# Nanobody design against a Streptomonospora MORN repeat variant

The target is a MORN repeat variant from Streptomonospora.

Target sequence: MGMRVTDADVEQDDDGTVLYRGAPYTGEVVEVAPGGTVVALVTYHRGREHGPWCEWYPDGTPRVEGRVEFGRGAVGTWRTWHANGRLAEEHEFDDLGRRRAERRWDSEGTPTAERVYPDPA

Starting nanobody, numbered sequentially along the chain: EVQLVESGGGLVQPGRSLTLSCAASGSDYFPGFSGWYRQAPGKQRELVAAISFRFKNYADSVKGRFTISRDNAKNSIYLQMNSLRPEDTALYYCARGPYNEDDLAYWGQGTQVTVSS

Structure prediction before any mutation:
């Protein structure tokens, strides 16, 4: 069932498994700021991170967007934004979760860094 | 390259406290995974404390004495170190990455903590 609960409703066991009412959780876990704004959303399957990972500034502006696949970690493009809504970072991961590239911009939109990682052996 | 800048280290007597701070240059916040690591002379670097989403993890040797926290408004993470012992003497580094400890792309230069009578 596609559920959404708050971070206060879940626990983490010694193995890192996220539990809801004692059972491995499948669904979304959100953090809600004072005033009711969702500021983080992390998706789980059977207690392990899997699916969208999103964070927002308290005003609702995007802060982080990415995806996790269980067994592989971060996959695809992860993005972060400055509070003014401009892109701050891009992190590229291949479909096996290996870091491939990263790019950064300042809050004015000027590129400040880029790194490309060598192909894994 | 992103710089993480640690501060707050120093020489203290056993039983005292220190607060380490880490600020990220060129970033408005600490995404995903943030952690403190330490390395004593002749030893391997070890994880001390980490925070990811809302969950915190600690090395067994520091549980109950050290606390990691994150303040996204100040773009900083902190390590509160209480009841310091001589074995806590080390160079302390902060590190971060977008998701977990295997994705660490950013490391600080370190701040020295020395606990000695």
């Amino acid at each position: 069932m596609g559920m959404r609960v708050t971070d206060a409703d879940v626990e983490q066991d010694d193995d890192g498994t996220v539990l809801y009412r004692g059972a491995p959780y499948t669904g979304e876990v959100v953090e809600v700021a004072p005033g009711g704004t969702v500021v983080a959303l992390v998706t789980y399957h059977r207690g392990r991170e899997h699916g969208p990972w999103c964070e927002w500034y308290p005003d609702g502006t995007p802060r982080v967007e990415g995806r996790v696949e269980f067994g592989r970690g971060a996959v695809g493009t992860w993005r972060t934004w400055h509070a003014n809504g401009r892109l701050a970072e891009e992190h590229e991961f291949d479909d096996l979760g290996r870091r491939r590239a990263e790019r950064r911009w300042d809050s004015e939109g000027t590129p400040t860094a880029e790194r490309v990682y060598p192909d894994p052996a | 390259e992103v710089q993480l800048v640690e501060s707050g280290g120093g020489l203290v007597q056993p039983g005292r406290s220190l607060t380490l701070s880490c600020a990220a240059s060129g970033s408005d916040y600490f995404p995903g995974f943030s952690g403190w690591y330490r390395q004593a002379p002749g030893k391997q670097r070890e994880l001390v404390a980490a925070i990811s989403f809302r969950f915190k993890n600690y090395a067994d040797s520091v549980k109950g004495r050290f606390t990691i926290s994150r303040d996204n408004a100040k773009n900083s993470i902190y390590l509160q170190m209480n009841s310091l012992r001589p074995e806590d003497t080390a160079l302390y580094y902060c590190a971060r990455g977008p998701y977990n400890e295997d994705d660490l792309a950013y490391w600080g230069q370190g701040t020295q903590v020395t606990v000695s009578s």

All structures and binding effects here are computed predictions, with no experimental test behind them.

1. Introducing F55E+Y99R is predicted to lower binding. In the starting design, F55 in CDR2 rests against target V10, Q12 and V18. Y99 in CDR3 hydrogen-bonds to target E49 and sits among W53, V68, G73, A74 and W78. Charged side chains probably suit these largely nonpolar patches poorly, though the two effects cannot be separated.

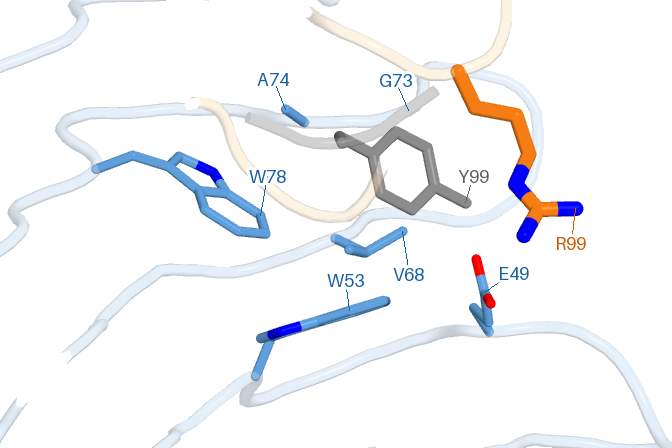
Y99R laid onto the earlier pose, with the old side chain gray, the new one orange and target E49, W53, V68 and W78 among the blue residues. In every panel, a dashed line is a polar contact in that particular model; the text counts only contacts that most of the models share.

2. The F55L form of the binder is expected to grip the target far less tightly. Leucine is still hydrophobic, so the patch at target V10, Q12 and V18 may need the broad, flat face of a ring. The variant has no reliable modeled placement to confirm this.

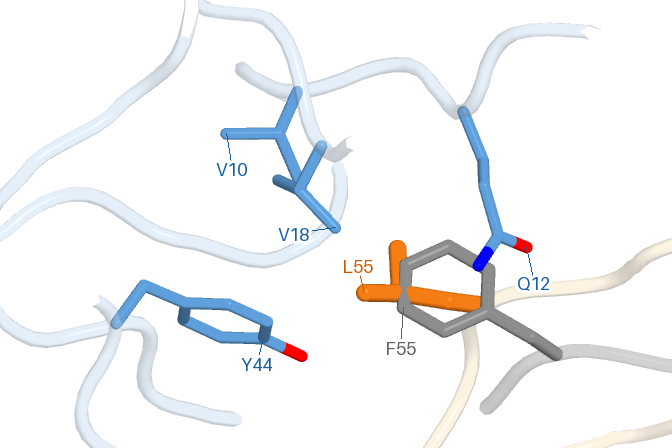
F55L beside target V10, Q12, V18 and Y44.

3. Predicted binding with Y99N worsens sharply. The new contacts are uncertain, but asparagine is probably too short to reach target E49 as the tyrosine does, and too polar to replace its ring against target W53 and W78.

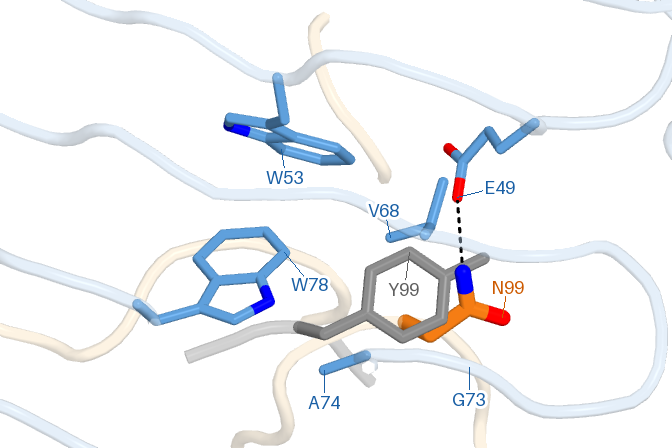
Y99N among target E49, W53, V68, G73, A74 and W78.

4. Computed affinity following P98Q turns out much lower. P98 in CDR3 lies against target F93 and R99. Glutamine frees the backbone and brings a polar amide toward an aromatic surface. Either could be costly, and the pose is too uncertain to tell.

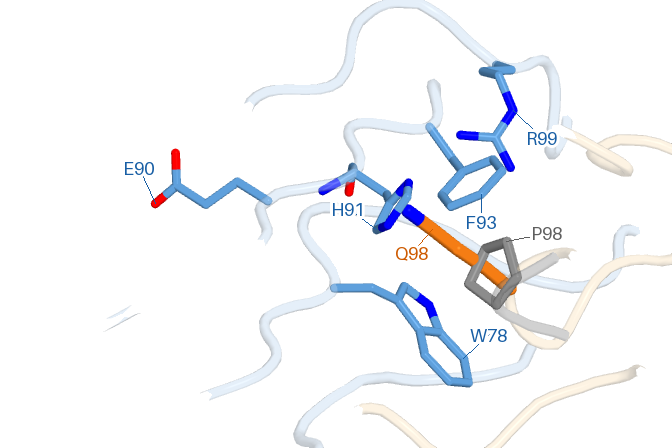
P98Q laid onto the earlier pose, near target W78, H91, F93 and R99.

5. Introducing P98A is expected to weaken binding. Alanine stays nonpolar, which may be why it costs less than glutamine, but it offers target F93 less surface than proline does. Its actual contacts remain unresolved.

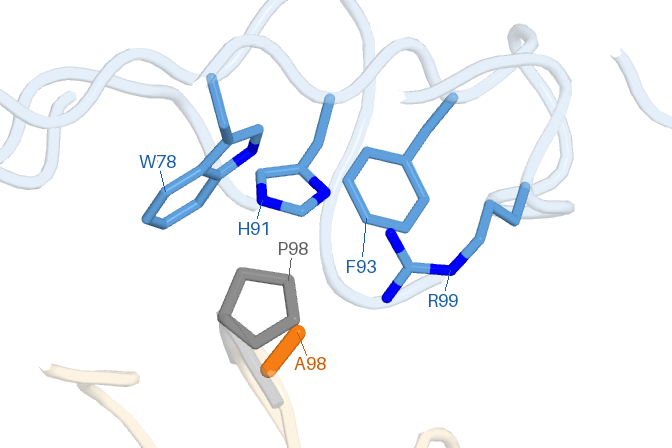
P98A with target W78, H91, F93 and R99.

6. The F53D form is predicted to hold the target much more loosely. F53 in CDR2 covers target V29, E31, A40, V42 and W53. No dependable pose emerges, but aspartate would remove that nonpolar cover and put a negative charge beside target E31, a likely double penalty.

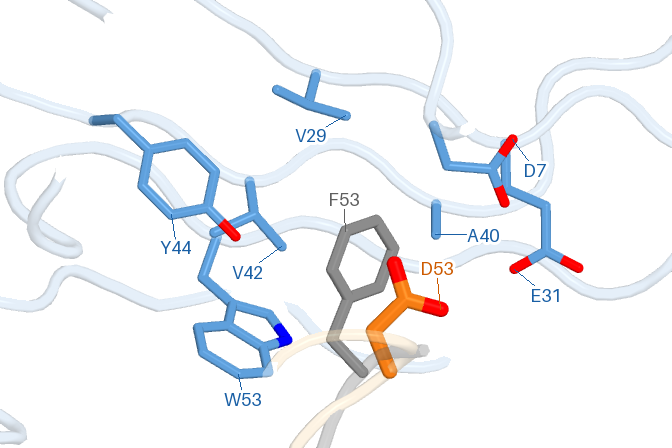
F53D facing target V29, E31, A40, V42 and W53.

7. Modeled binding with D28L+A105R worsens. D28 in CDR1 hydrogen-bonds to target H82 and the backbone of A83, while A105 in CDR3 only grazes target R99 and E102. A leucine side chain cannot make those bonds, and arginine adds bulk and charge near target R99. Either swap could be responsible.

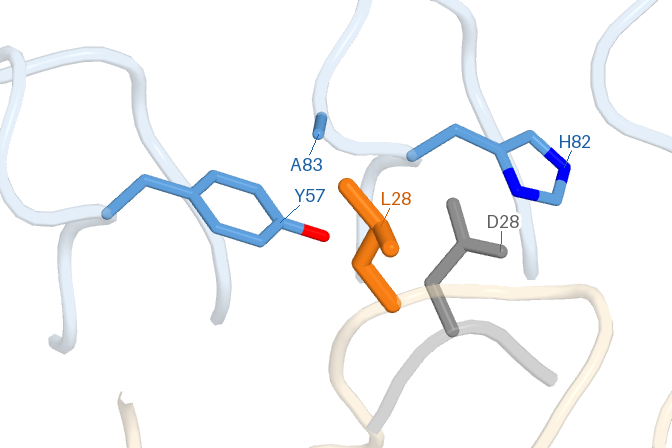
D28L near target Y57, H82 and A83.

8. Predicted affinity following D28E+F55L comes out far lower. Glutamate keeps the charge that faces target H82 but extends it by one carbon. Because F55L alone produces a large loss, this step says little about the longer acid.

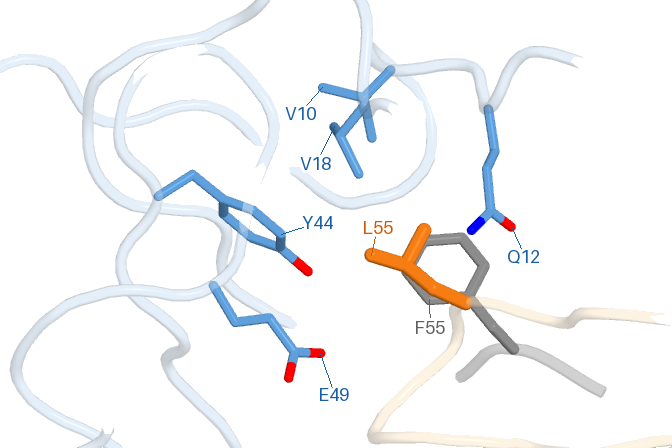
F55L with target V10, Q12, V18, Y44 and E49.

9. Introducing D28Y probably lowers predicted binding. A bulky ring may be unable to reproduce the hydrogen bonds that the compact aspartate makes to target H82 and A83, although the variant cannot be placed with confidence.

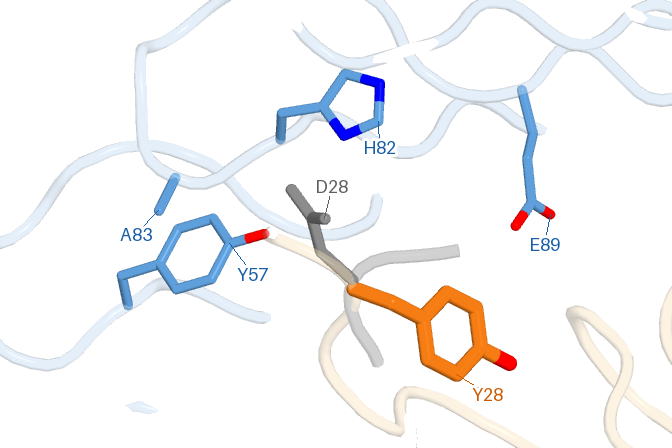
D28Y beside target Y57, H82, A83 and E89.

10. The P98Y form grips the target less tightly in the prediction. Tyrosine offers more surface than proline, but its large, rigid ring and polar hydroxyl may fit badly beside target F93 and R99. The starting design is still the current lead.

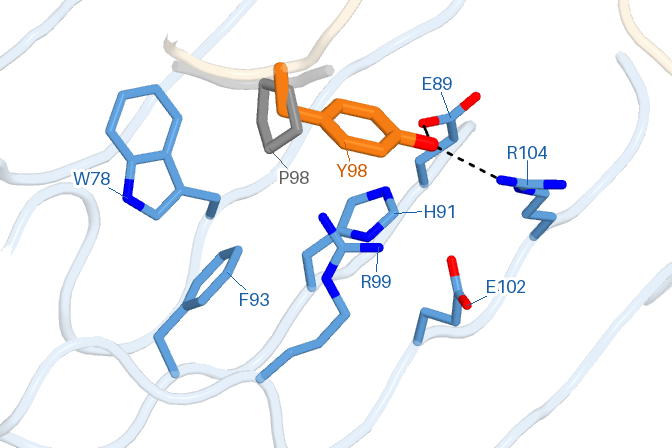
P98Y near target W78, E89, H91, F93 and R99.

11. Binding with F55V is predicted to worsen. Like leucine, valine probably covers less of target V10, Q12 and V18 than phenylalanine does. Without a trustworthy pose, contacts cannot explain why the smaller valine costs less than leucine.

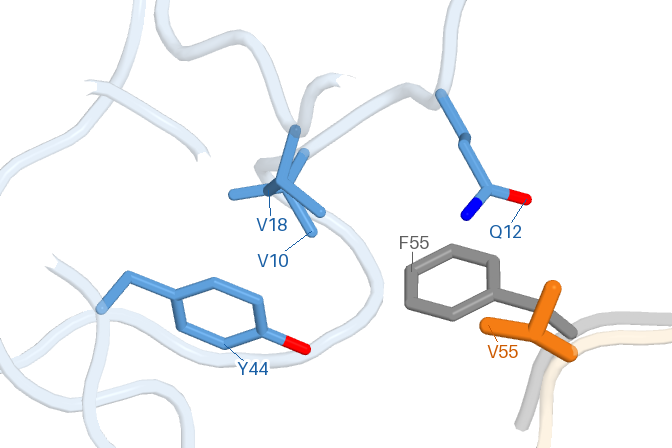
F55V laid onto the earlier pose, beside target V10, Q12, V18 and Y44.

12. Computed affinity following P98I turns out higher. Isoleucine keeps the contact with target F93, gives up R99 and reaches W78 and H91. A branched aliphatic side chain seems to fill this aromatic patch better than small alanine, polar glutamine or bulky tyrosine. The P98I design becomes the current lead.

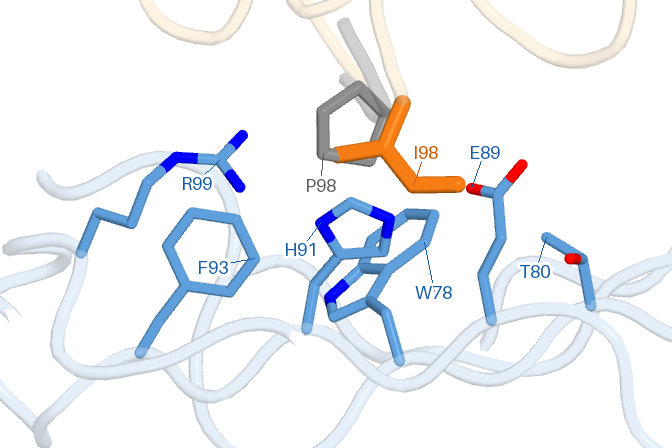
P98I with target W78, H91, F93 and R99.

13. Introducing E101D is expected to leave binding about the same. Neither acid at this CDR3 position makes a lasting contact with the target, so shortening the side chain plausibly matters little. The swap is not kept.

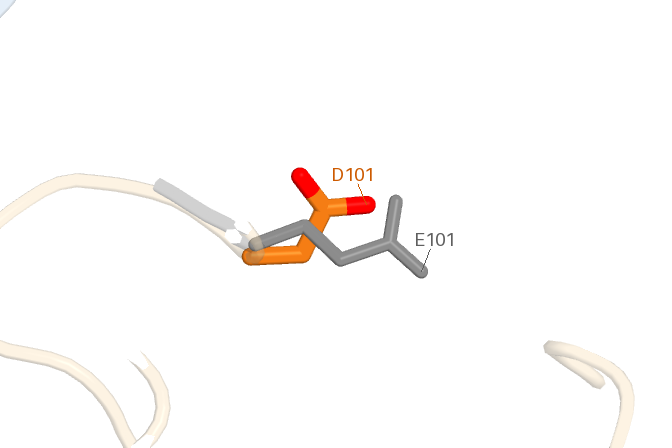
E101D, with no target residue close enough to draw.

14. The P31A+E101D form is modeled to grip about as tightly as the current lead. P31 in CDR1 brushes target E55 and V64, and alanine brushes only V64. Binder position 101 still has no stable partner. Little changes at the interface, and neither swap is carried forward.

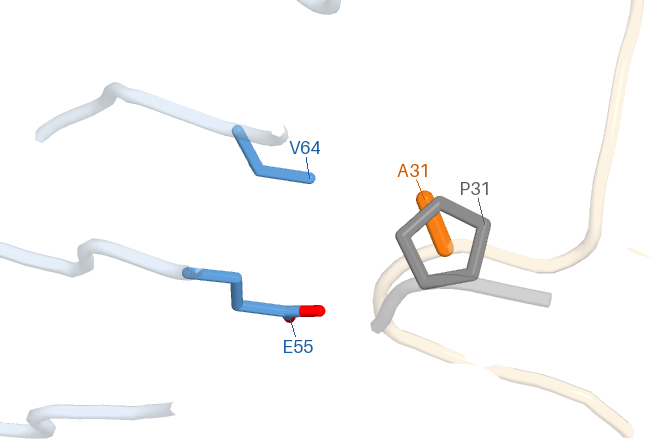
P31A near target E55 and V64.

15. Predicted binding with F55G+Y99M worsens greatly. Glycine removes the ring that lies along target V10, E11, Q12 and V18 in the current lead. Methionine is nonpolar but lacks tyrosine's ring and its hydroxyl for bonding to target E49. Both losses may contribute, in unknown shares.

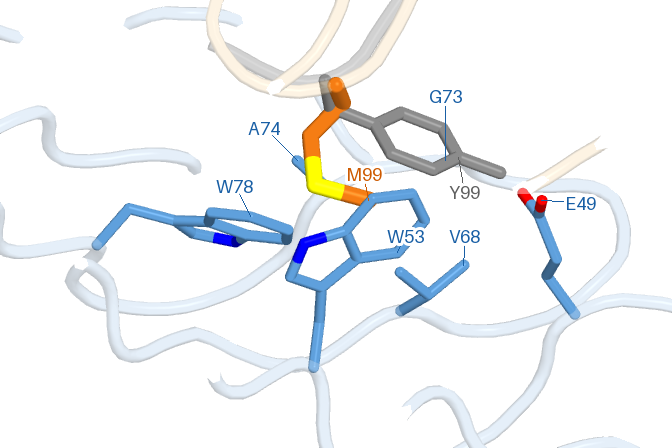
Y99M laid onto the earlier pose, among target E49, W53, V68 and W78.

16. Modeled affinity following S52D+F55I is far lower. S52 in CDR2 only skims target W53, and aspartate would bring a charge to that ring. Isoleucine removes the aromatic side chain at binder position 55, which fits the earlier losses there, but this step isolates neither swap.

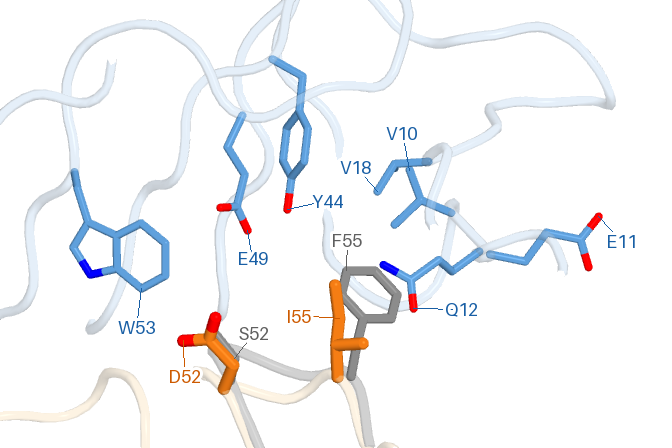
S52D+F55I laid onto the earlier pose, near target V10, Q12, V18, E49 and W53.

17. Introducing G32R is predicted to reduce binding. G32 in CDR1 makes only glancing contact with target W53 and E55. Arginine forms a salt bridge with target E49 and leans on W53, while binder D103 gains contact with target R99. These gains do not explain the loss. One possibility is that the loop needs glycine's backbone freedom.

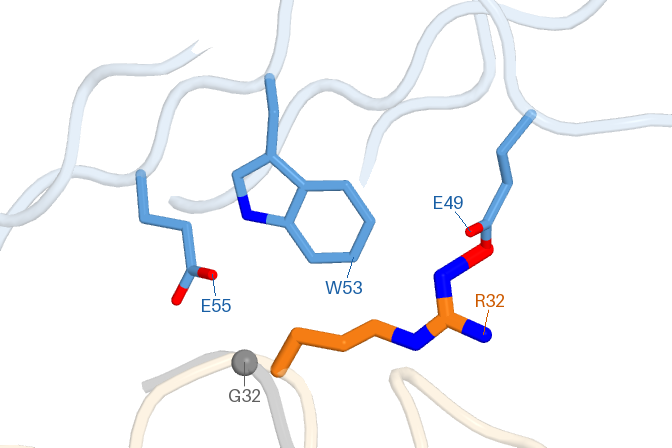
G32R beside target E49, W53 and E55.

18. The S52L+G97S form is predicted to grip more tightly. L52 settles against target W53, which serine hardly reaches, while position 97 in CDR3 has no persistent target contact before or after. The binder also shifts: D28 gains a salt bridge with target R63, and Y29 meets target V39 and P58. In exchange, F53 leaves target W53, I98 leaves target F93, and R96 loses its salt bridge with target E89. Leucine covering the tryptophan is a plausible source of the gain, but serine could also reshape CDR3. Both swaps enter the current lead.

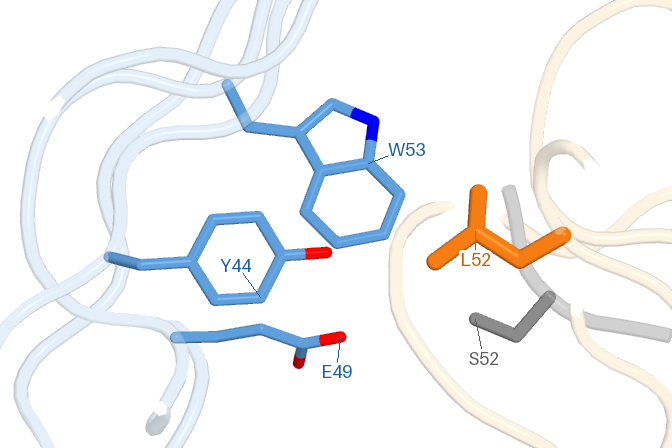
S52L with target Y44, E49 and W53.

19. Computed binding with P31A improves, and the swap is kept. In the shifted pose, proline and alanine both touch target V39 and make a backbone hydrogen bond to target R63, so the contacts do not explain the gain. Alanine may let CDR1 settle more easily now that this position is engaged. That would fit the neutral result in step 14, where it is barely in contact.

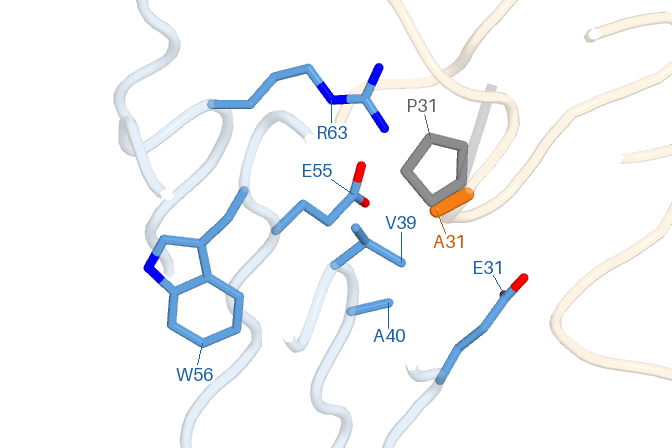
P31A near target E31, V39, A40, E55, W56 and R63.

The best design overall carries P31A+S52L+G97S+P98I. It is predicted to bind far better than the start, and its interface is modeled with confidence.

Final sequence: EVQLVESGGGLVQPGRSLTLSCAASGSDYFAGFSGWYRQAPGKQRELVAAILFRFKNYADSVKGRFTISRDNAKNSIYLQMNSLRPEDTALYYCARSIYNEDDLAYWGQGTQVTVSS

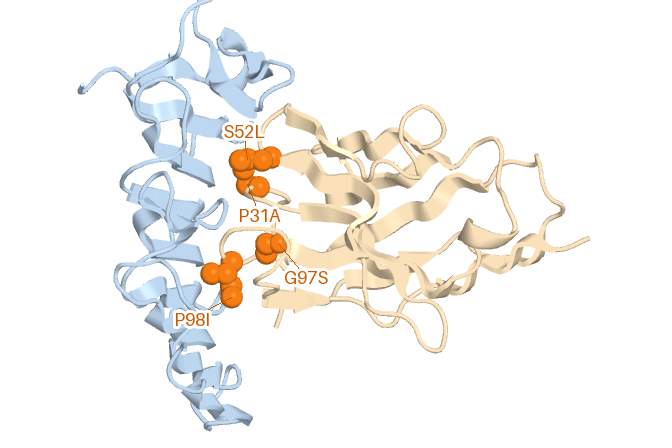
The final complex, with the target pale blue, the binder pale orange and the side chains that differ from the start as orange spheres.

For this target, the predictions favor three aromatic anchors on the binder. F53 covers the patch around target V29, A40 and V42, and F55 lies along target V10 to Q12 and V18. Y99 sits among target W53, V68 and W78 while hydrogen-bonding to E49. Branched aliphatic side chains are favored nearby: I98 against target W78 and H91, and L52, tested only together with S97, against target W53. With that pair in place, alanine is preferred to proline at binder position 31.

Charged partners complete the modeled interface, with binder D28, R54, R70, R96 and D103 pairing with target R63, D7, E31, E55 and R99, respectively. Of these, only D28 is varied, and only before the pose shifts, where the results tentatively favor keeping it.

The predictions argue against short polar or charged replacements for the anchors, aliphatic substitutes for F55, alanine, glutamine or tyrosine at binder position 98, and arginine at binder position 32, despite its added contacts.